A nanobody against a Microbacterium TNase-like protein

The target was a TNase-like domain-containing protein from an unclassified Microbacterium, and the sequence used may be just one domain of it. The site lay across several helices and the strands and loops beside them.

Target sequence: MAAAEAAEVVAVVDGDTIDVKTSAGESRVRIIGIDTPEIGRDGAAGDCYAIEARNFLDELLYGRKVELQSDSTQADVDAYGRLLRHVDVDGQSAAVLAIAAGTGYEYTYDKSYEGQSDHLAAEAAARDERVGLWGACPSVDR

Starting nanobody (VHH): QVQLVESGGGLVQPGRSLRLSCAASGYTISKSIMAWYRQAPGKQRELVASIFPNGFALYADSVKGRFTISRDNGKNTVYLQMNSLKPEDTAVYYCNVLFSDYWGQGTQVTVSS

Both chains are numbered sequentially, so nanobody positions do not follow an antibody numbering scheme. On the target, the helices contributed F56, E59, L60, V96, L97, A100, A101, A121, A122 and A125. R64 and V89 lay in strands, and D90, G91, Q92 and V131 in loops.

Nothing was tested at the bench: all structures and effects on binding are a model's predictions. Each round made one or more replacements in the nanobody and compared the result with the current lead, meaning the best design up to then. The first lead was the starting nanobody, which the model could not place on the target with confidence.

1. F99K, in CDR3, ranked worse than the starting design. It exchanged an aromatic ring for a flexible, positively charged side chain. Neither version had a reliable pose, so no contacts could explain the difference, and F99 stayed.

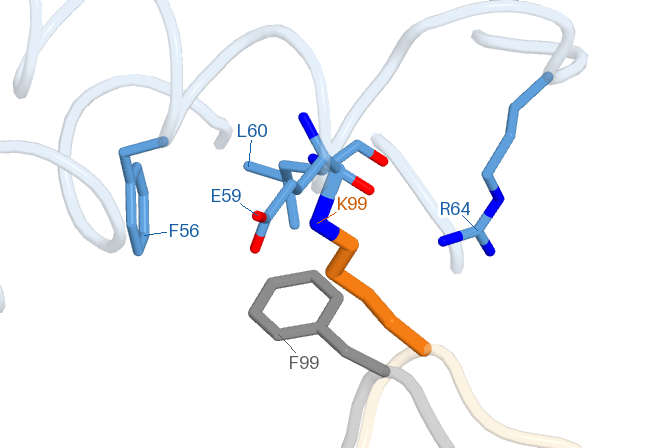
Close-up of F99K near target F56, E59, L60 and R64, with the old side chain gray, the new one orange and target residues blue. Throughout, dashed lines are the polar contacts of just the one model drawn; the text counts only contacts that most of the models share.

2. L58I, in CDR2, came out ahead in the prediction and became the current lead. The nanobody now had a defined position, with I58 packed against target V96. Isoleucine is as hydrophobic as leucine but branches closer to the backbone, so the gain probably reflected shape, either at the contact or within the binder's own strand.

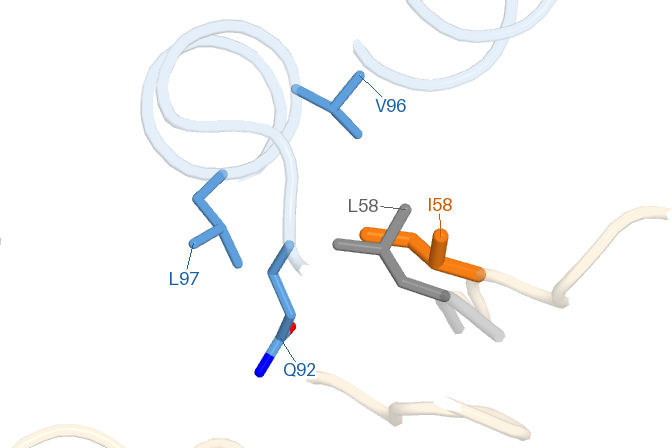
L58I with target Q92, V96 and L97.

3. S50F, also in CDR2, ranked lower and was dropped. The serine had hydrogen-bonded to target Q92, whereas the phenylalanine variant could not be docked convincingly. A ring cannot replace the hydroxyl's bond, and it may also have been too bulky for the space.

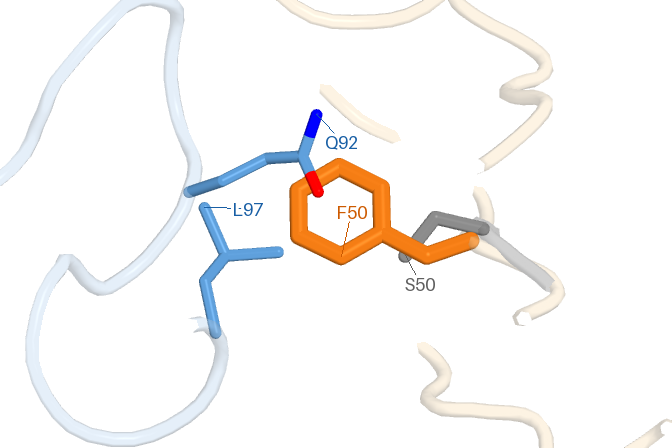
S50F laid onto the earlier design's pose, beside target Q92 and L97.

4. N54F, in CDR2, gave a far better predicted binder and joined I58 in the current lead. The asparagine had rested against target E129 alone; the phenylalanine kept that contact and reached A125 and V131 as well. Covering those small hydrophobic residues with a broad ring was a plausible source of the gain. Elsewhere, binder I58 picked up target L97, and the framework engaged target D90 through a hydrogen bond from Y37 and packing by L47.

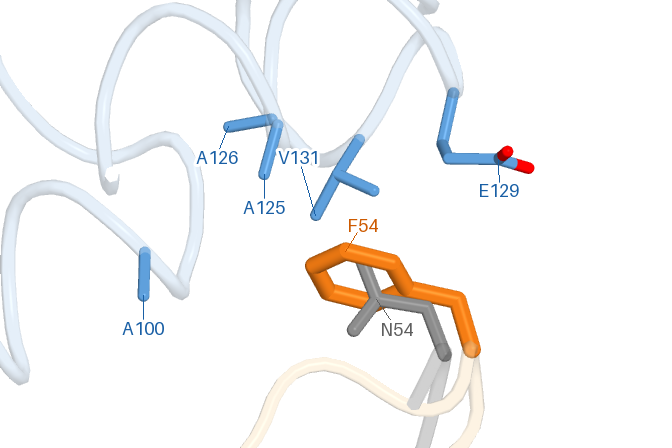
N54F with target A100, A125, A126, E129 and V131.

5. F54L+Y59F ranked far worse, leaving the current lead unchanged. Binder F54 had covered target A125, E129 and V131, while binder Y59, also in CDR2, had only grazed target Q92. With both replaced, the model no longer settled on a pose. The lost ring was the likelier cause, though this pair alone could not show it.

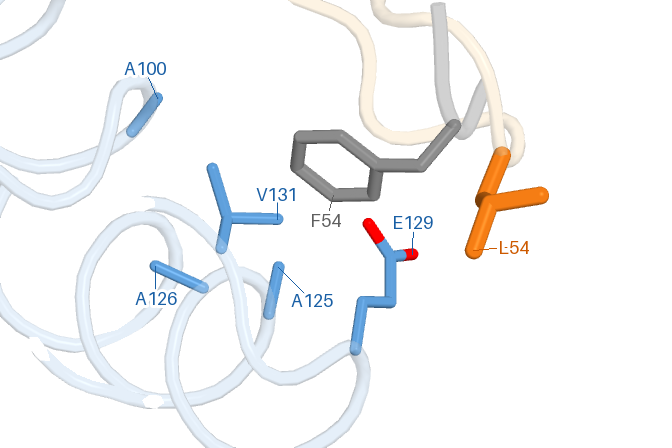
F54L with target A100, A125, A126, E129 and V131.

6. F54M came out behind in the prediction and was not kept. Methionine touched the same target residues as phenylalanine, A125, E129 and V131, so the identity of its partners did not explain the drop. Its thin, flexible chain presumably had the reach but offered less surface than a rigid ring.

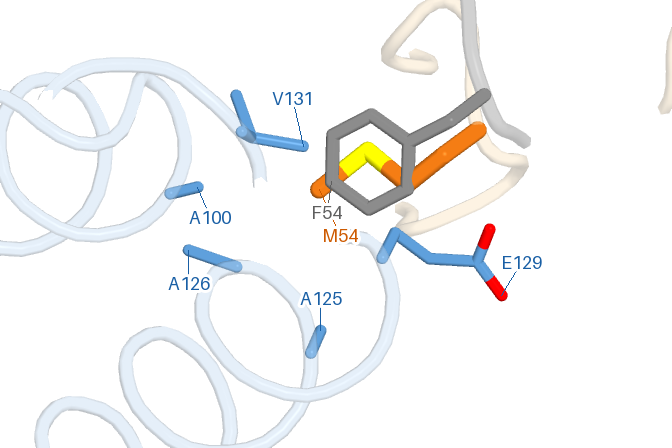
F54M with target A100, A125, A126, E129 and V131.

7. With F54I, the design ranked far below the current lead. Isoleucine still met target E129 and V131 but lost A125. Being hydrophobic was evidently not enough here, and a shorter, branched side chain seemed unable to span the patch.

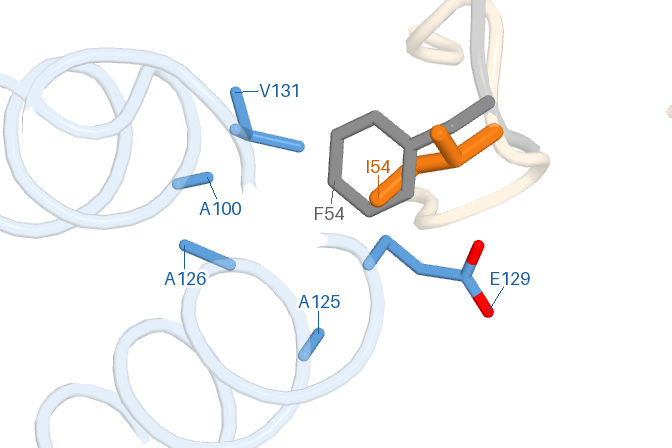
F54I with target A100, A125, A126, E129 and V131.

8. F54V made a much poorer predicted binder. Like isoleucine, valine kept target E129 and V131 and gave up A125. Both branch at the beta carbon and did worse than methionine, which suggested that reach and shape mattered together. F54 stayed.

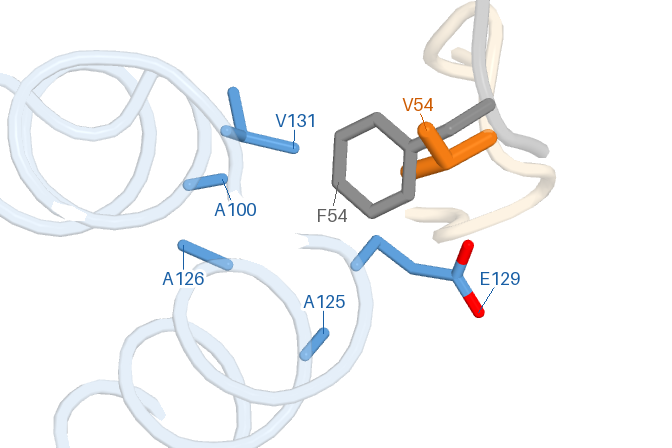
F54V with target A100, A125, A126, E129 and V131.

9. S50T+F52L, both in CDR2, ranked about level with the current lead and was not adopted. Threonine preserved the hydrogen bond to target Q92. At binder position 52, leucine held on to target A100 and A101 but lost the ring's contact with L97. Meanwhile binder I33 packed against target F56, and the backbone of binder I58 bonded to target Q92. These gains may have offset the loss.

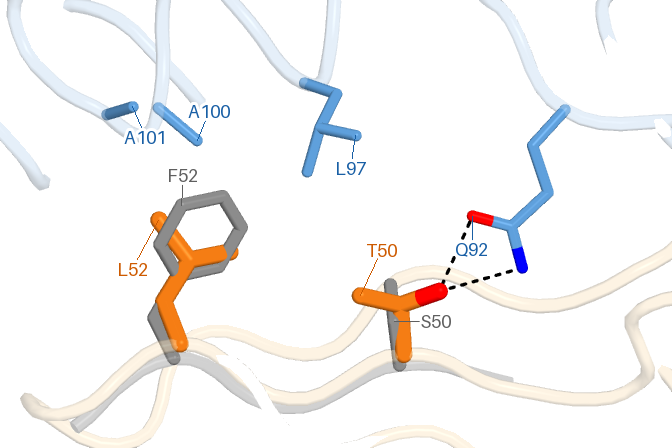
S50T+F52L with target Q92, L97, A100 and A101.

10. S50F+F54L fell far behind in the prediction and was discarded. It removed both the hydroxyl that bonded to target Q92 and the ring that covered A125, E129 and V131, and no dependable pose remained. S50F had already unsettled an earlier design by itself, so the share of F54L could not be judged.

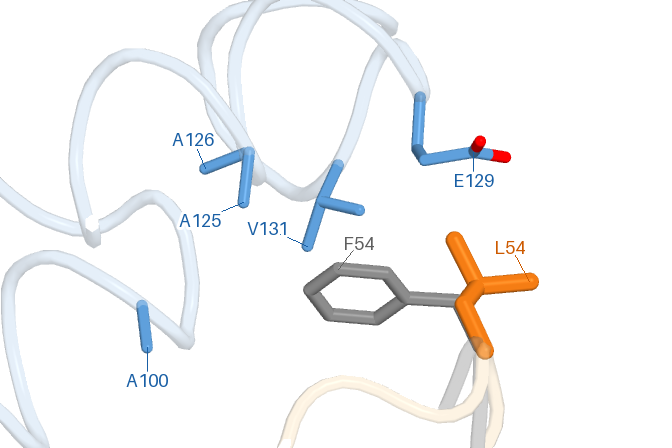
F54L in the variant laid onto the earlier design's pose, with target A100, A125, A126, E129 and V131.

11. I58F+Y59P ranked lower and was set aside. Isoleucine had nestled among target Q92, V96 and L97, whereas phenylalanine touched only V96, and proline lost the tyrosine's faint contact with Q92. In the framework, binder Y37 moved its hydrogen bond to the backbone of target D90. Binder L47 lost its packing and backbone bond with D90 and moved to G91, and binder D61 came near the like-charged target D118. An ill-fitting ring or a proline disturbing the strand could each have been responsible.

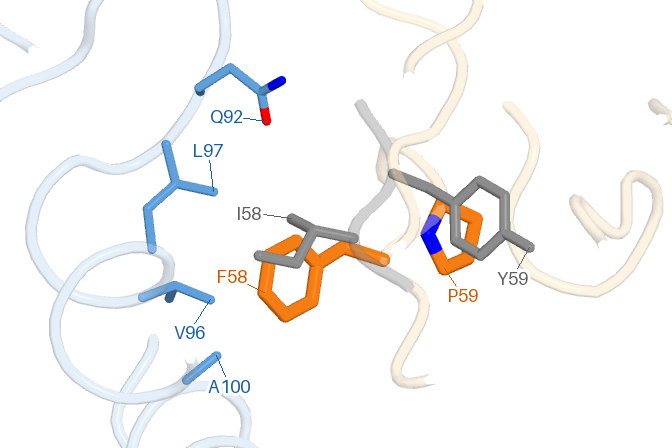
I58F+Y59P with target Q92, V96, L97 and A100.

12. F99N left the ranking essentially unchanged, so the current lead stood. The phenylalanine had packed against target F56, E59 and L60. Asparagine kept L60 and formed hydrogen bonds to R64 and the backbone of E59, apparently a fair exchange at this partly polar spot. Binder L98 gained target L97, and binder Y37 shifted its bonding to target Q92 and the D90 backbone, while binder L47 let go of D90.

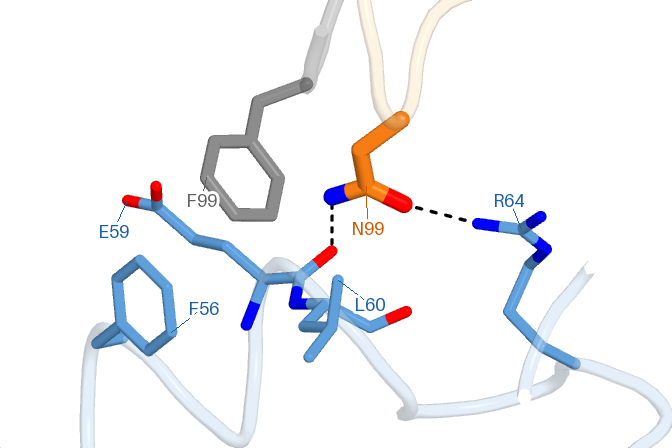
F99N with target F56, E59, L60 and R64.

13. I33L, in CDR1, ranked neither better nor worse to any clear degree and was not kept. Isoleucine had only brushed target F56, and leucine made no lasting contact. In this pose there seemed to be little to lose at that position.

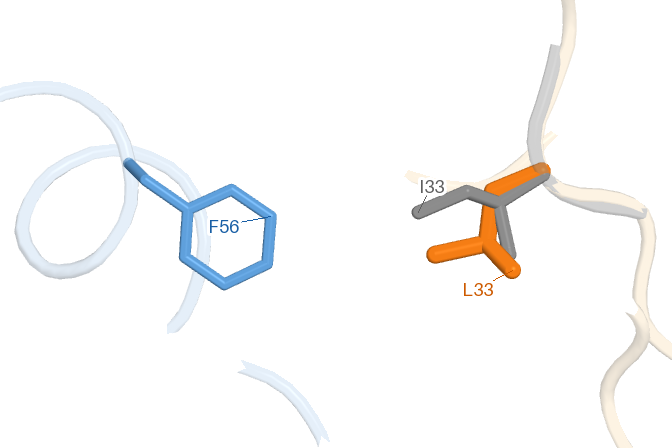
I33L with target F56.

14. F54L alone was a far poorer predicted binder than the current lead. The packing against target A125, E129 and V131 gave way to an uncertain pose, so this replacement was sufficient to produce the kind of drop seen in rounds 5 and 10. The contacts did not reveal why leucine lost the pose when isoleucine and valine kept one.

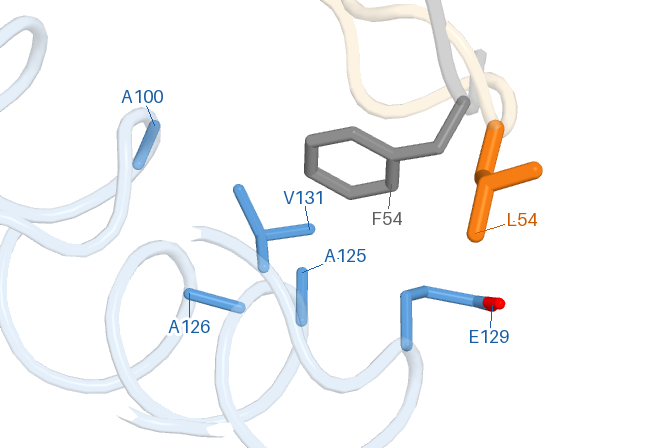
F54L with target A100, A125, A126, E129 and V131.

15. A57T+I58L, in CDR2, ranked much lower and was rejected. Neither alanine nor threonine at binder position 57 made steady contact with the target. Leucine at 58 still packed against target V96 and L97 but lost Q92, and the hydrogen bond from binder S50 to Q92 disappeared too. This agreed with the preference for isoleucine in round 2, although the threonine may have contributed.

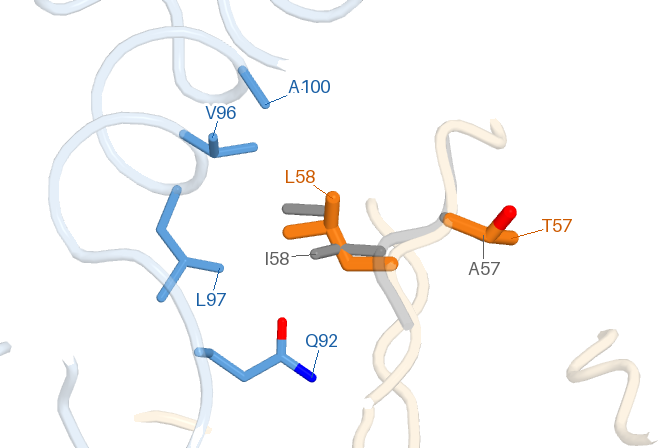
A57T+I58L with target Q92, V96, L97 and A100.

16. Y59H came out roughly even in the prediction, and tyrosine was retained. Histidine lost the marginal contact with target Q92, and binder F99 slipped off target E59. Neither contact appeared to carry much weight.

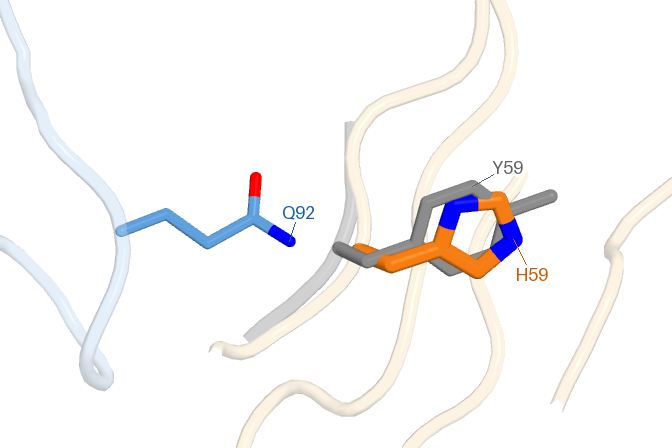
Y59H with target Q92.

17. F52L+F99Q ranked higher and became the current lead, with a shifted pose. Binder L52 packed against target A100 and A101 without the ring's contact to L97. Binder Q99 kept target E59 but released F56 and L60. Binder I33 now packed against target F56 and L97, taking over surface that the two phenylalanines had left. Binder Y37 moved its bond to the backbone of target D90, and binder L47 lost its hold on that residue. Smaller side chains may have let the nanobody settle more snugly, but neither replacement was tried alone, so the credit belonged to the pair.

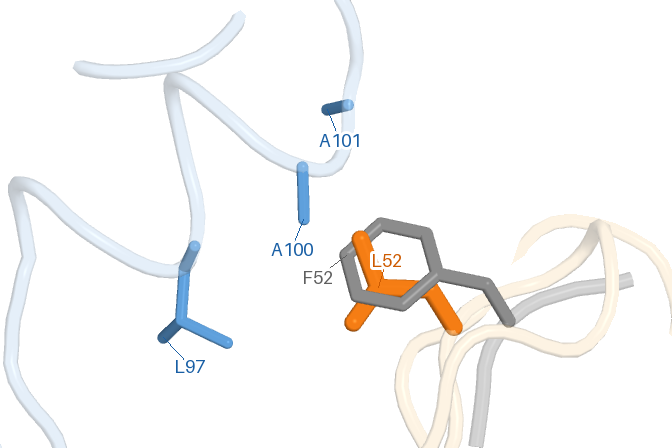
F52L with target L97, A100 and A101.

18. I33K+L98S ranked far worse and was not carried forward. Binder I33 had packed against target F56 and L97, while binder L98, in CDR3, had packed against target L60 and bonded through its backbone to R64. The variant had no trustworthy pose. A charged lysine and a small polar serine both seemed poor partners for these hydrophobic surfaces, though their effects could not be separated.

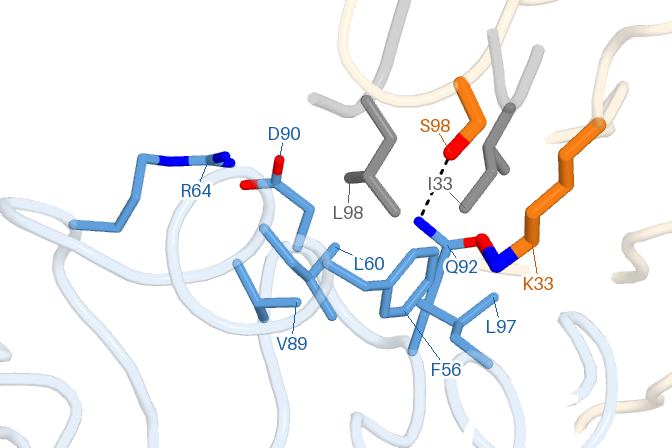
I33K+L98S with target F56, L60, R64, V89, D90, Q92 and L97.

The best design overall came from round 17 and carried F52L+N54F+L58I+F99Q. It ranked far above the start and had a confidently predicted interface.

Final nanobody: QVQLVESGGGLVQPGRSLRLSCAASGYTISKSIMAWYRQAPGKQRELVASILPFGFAIYADSVKGRFTISRDNGKNTVYLQMNSLKPEDTAVYYCNVLQSDYWGQGTQVTVSS

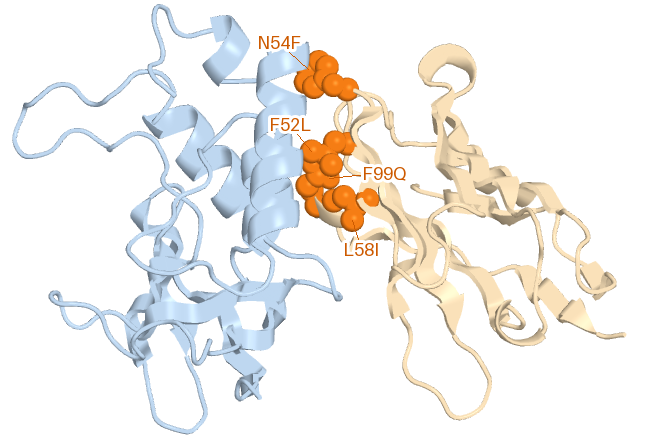
The whole final complex, with the target pale blue, the binder pale orange and the side chains that differ from the start as orange spheres.

For this target, the predictions favored hydrophobic cover over the helices, supplied largely by CDR2. The clearest preference was for phenylalanine at binder position 54, although in the final pose its packing had narrowed to target V131. Isoleucine was preferred at 58, against target V96, and leucine served at 52, against A100 and A101. The binder's own F56, never varied, covered target A100, A122 and A125. Binder I33 lay against target F56 and L97, and binder L98 against L60.

Polar contacts completed the modelled interface. Target Q92 was suited by a small hydroxyl side chain at binder position 50, and in the framework Y37 bonded to Q92 and the D90 backbone while L47 packed against Q92. Binder position 99, beside target E59, accepted an uncharged amide. Binder D101 formed a salt bridge with target R64, though it also sat near the like-charged D90.

The predictions argued against aliphatic side chains at binder position 54, especially branched ones, and against a bulky ring at 50. They also disfavored giving up isoleucine at 58, or making 33 and 98 polar together. Lysine at 99 ranked poorly too, but was tried only before there was a pose to interpret.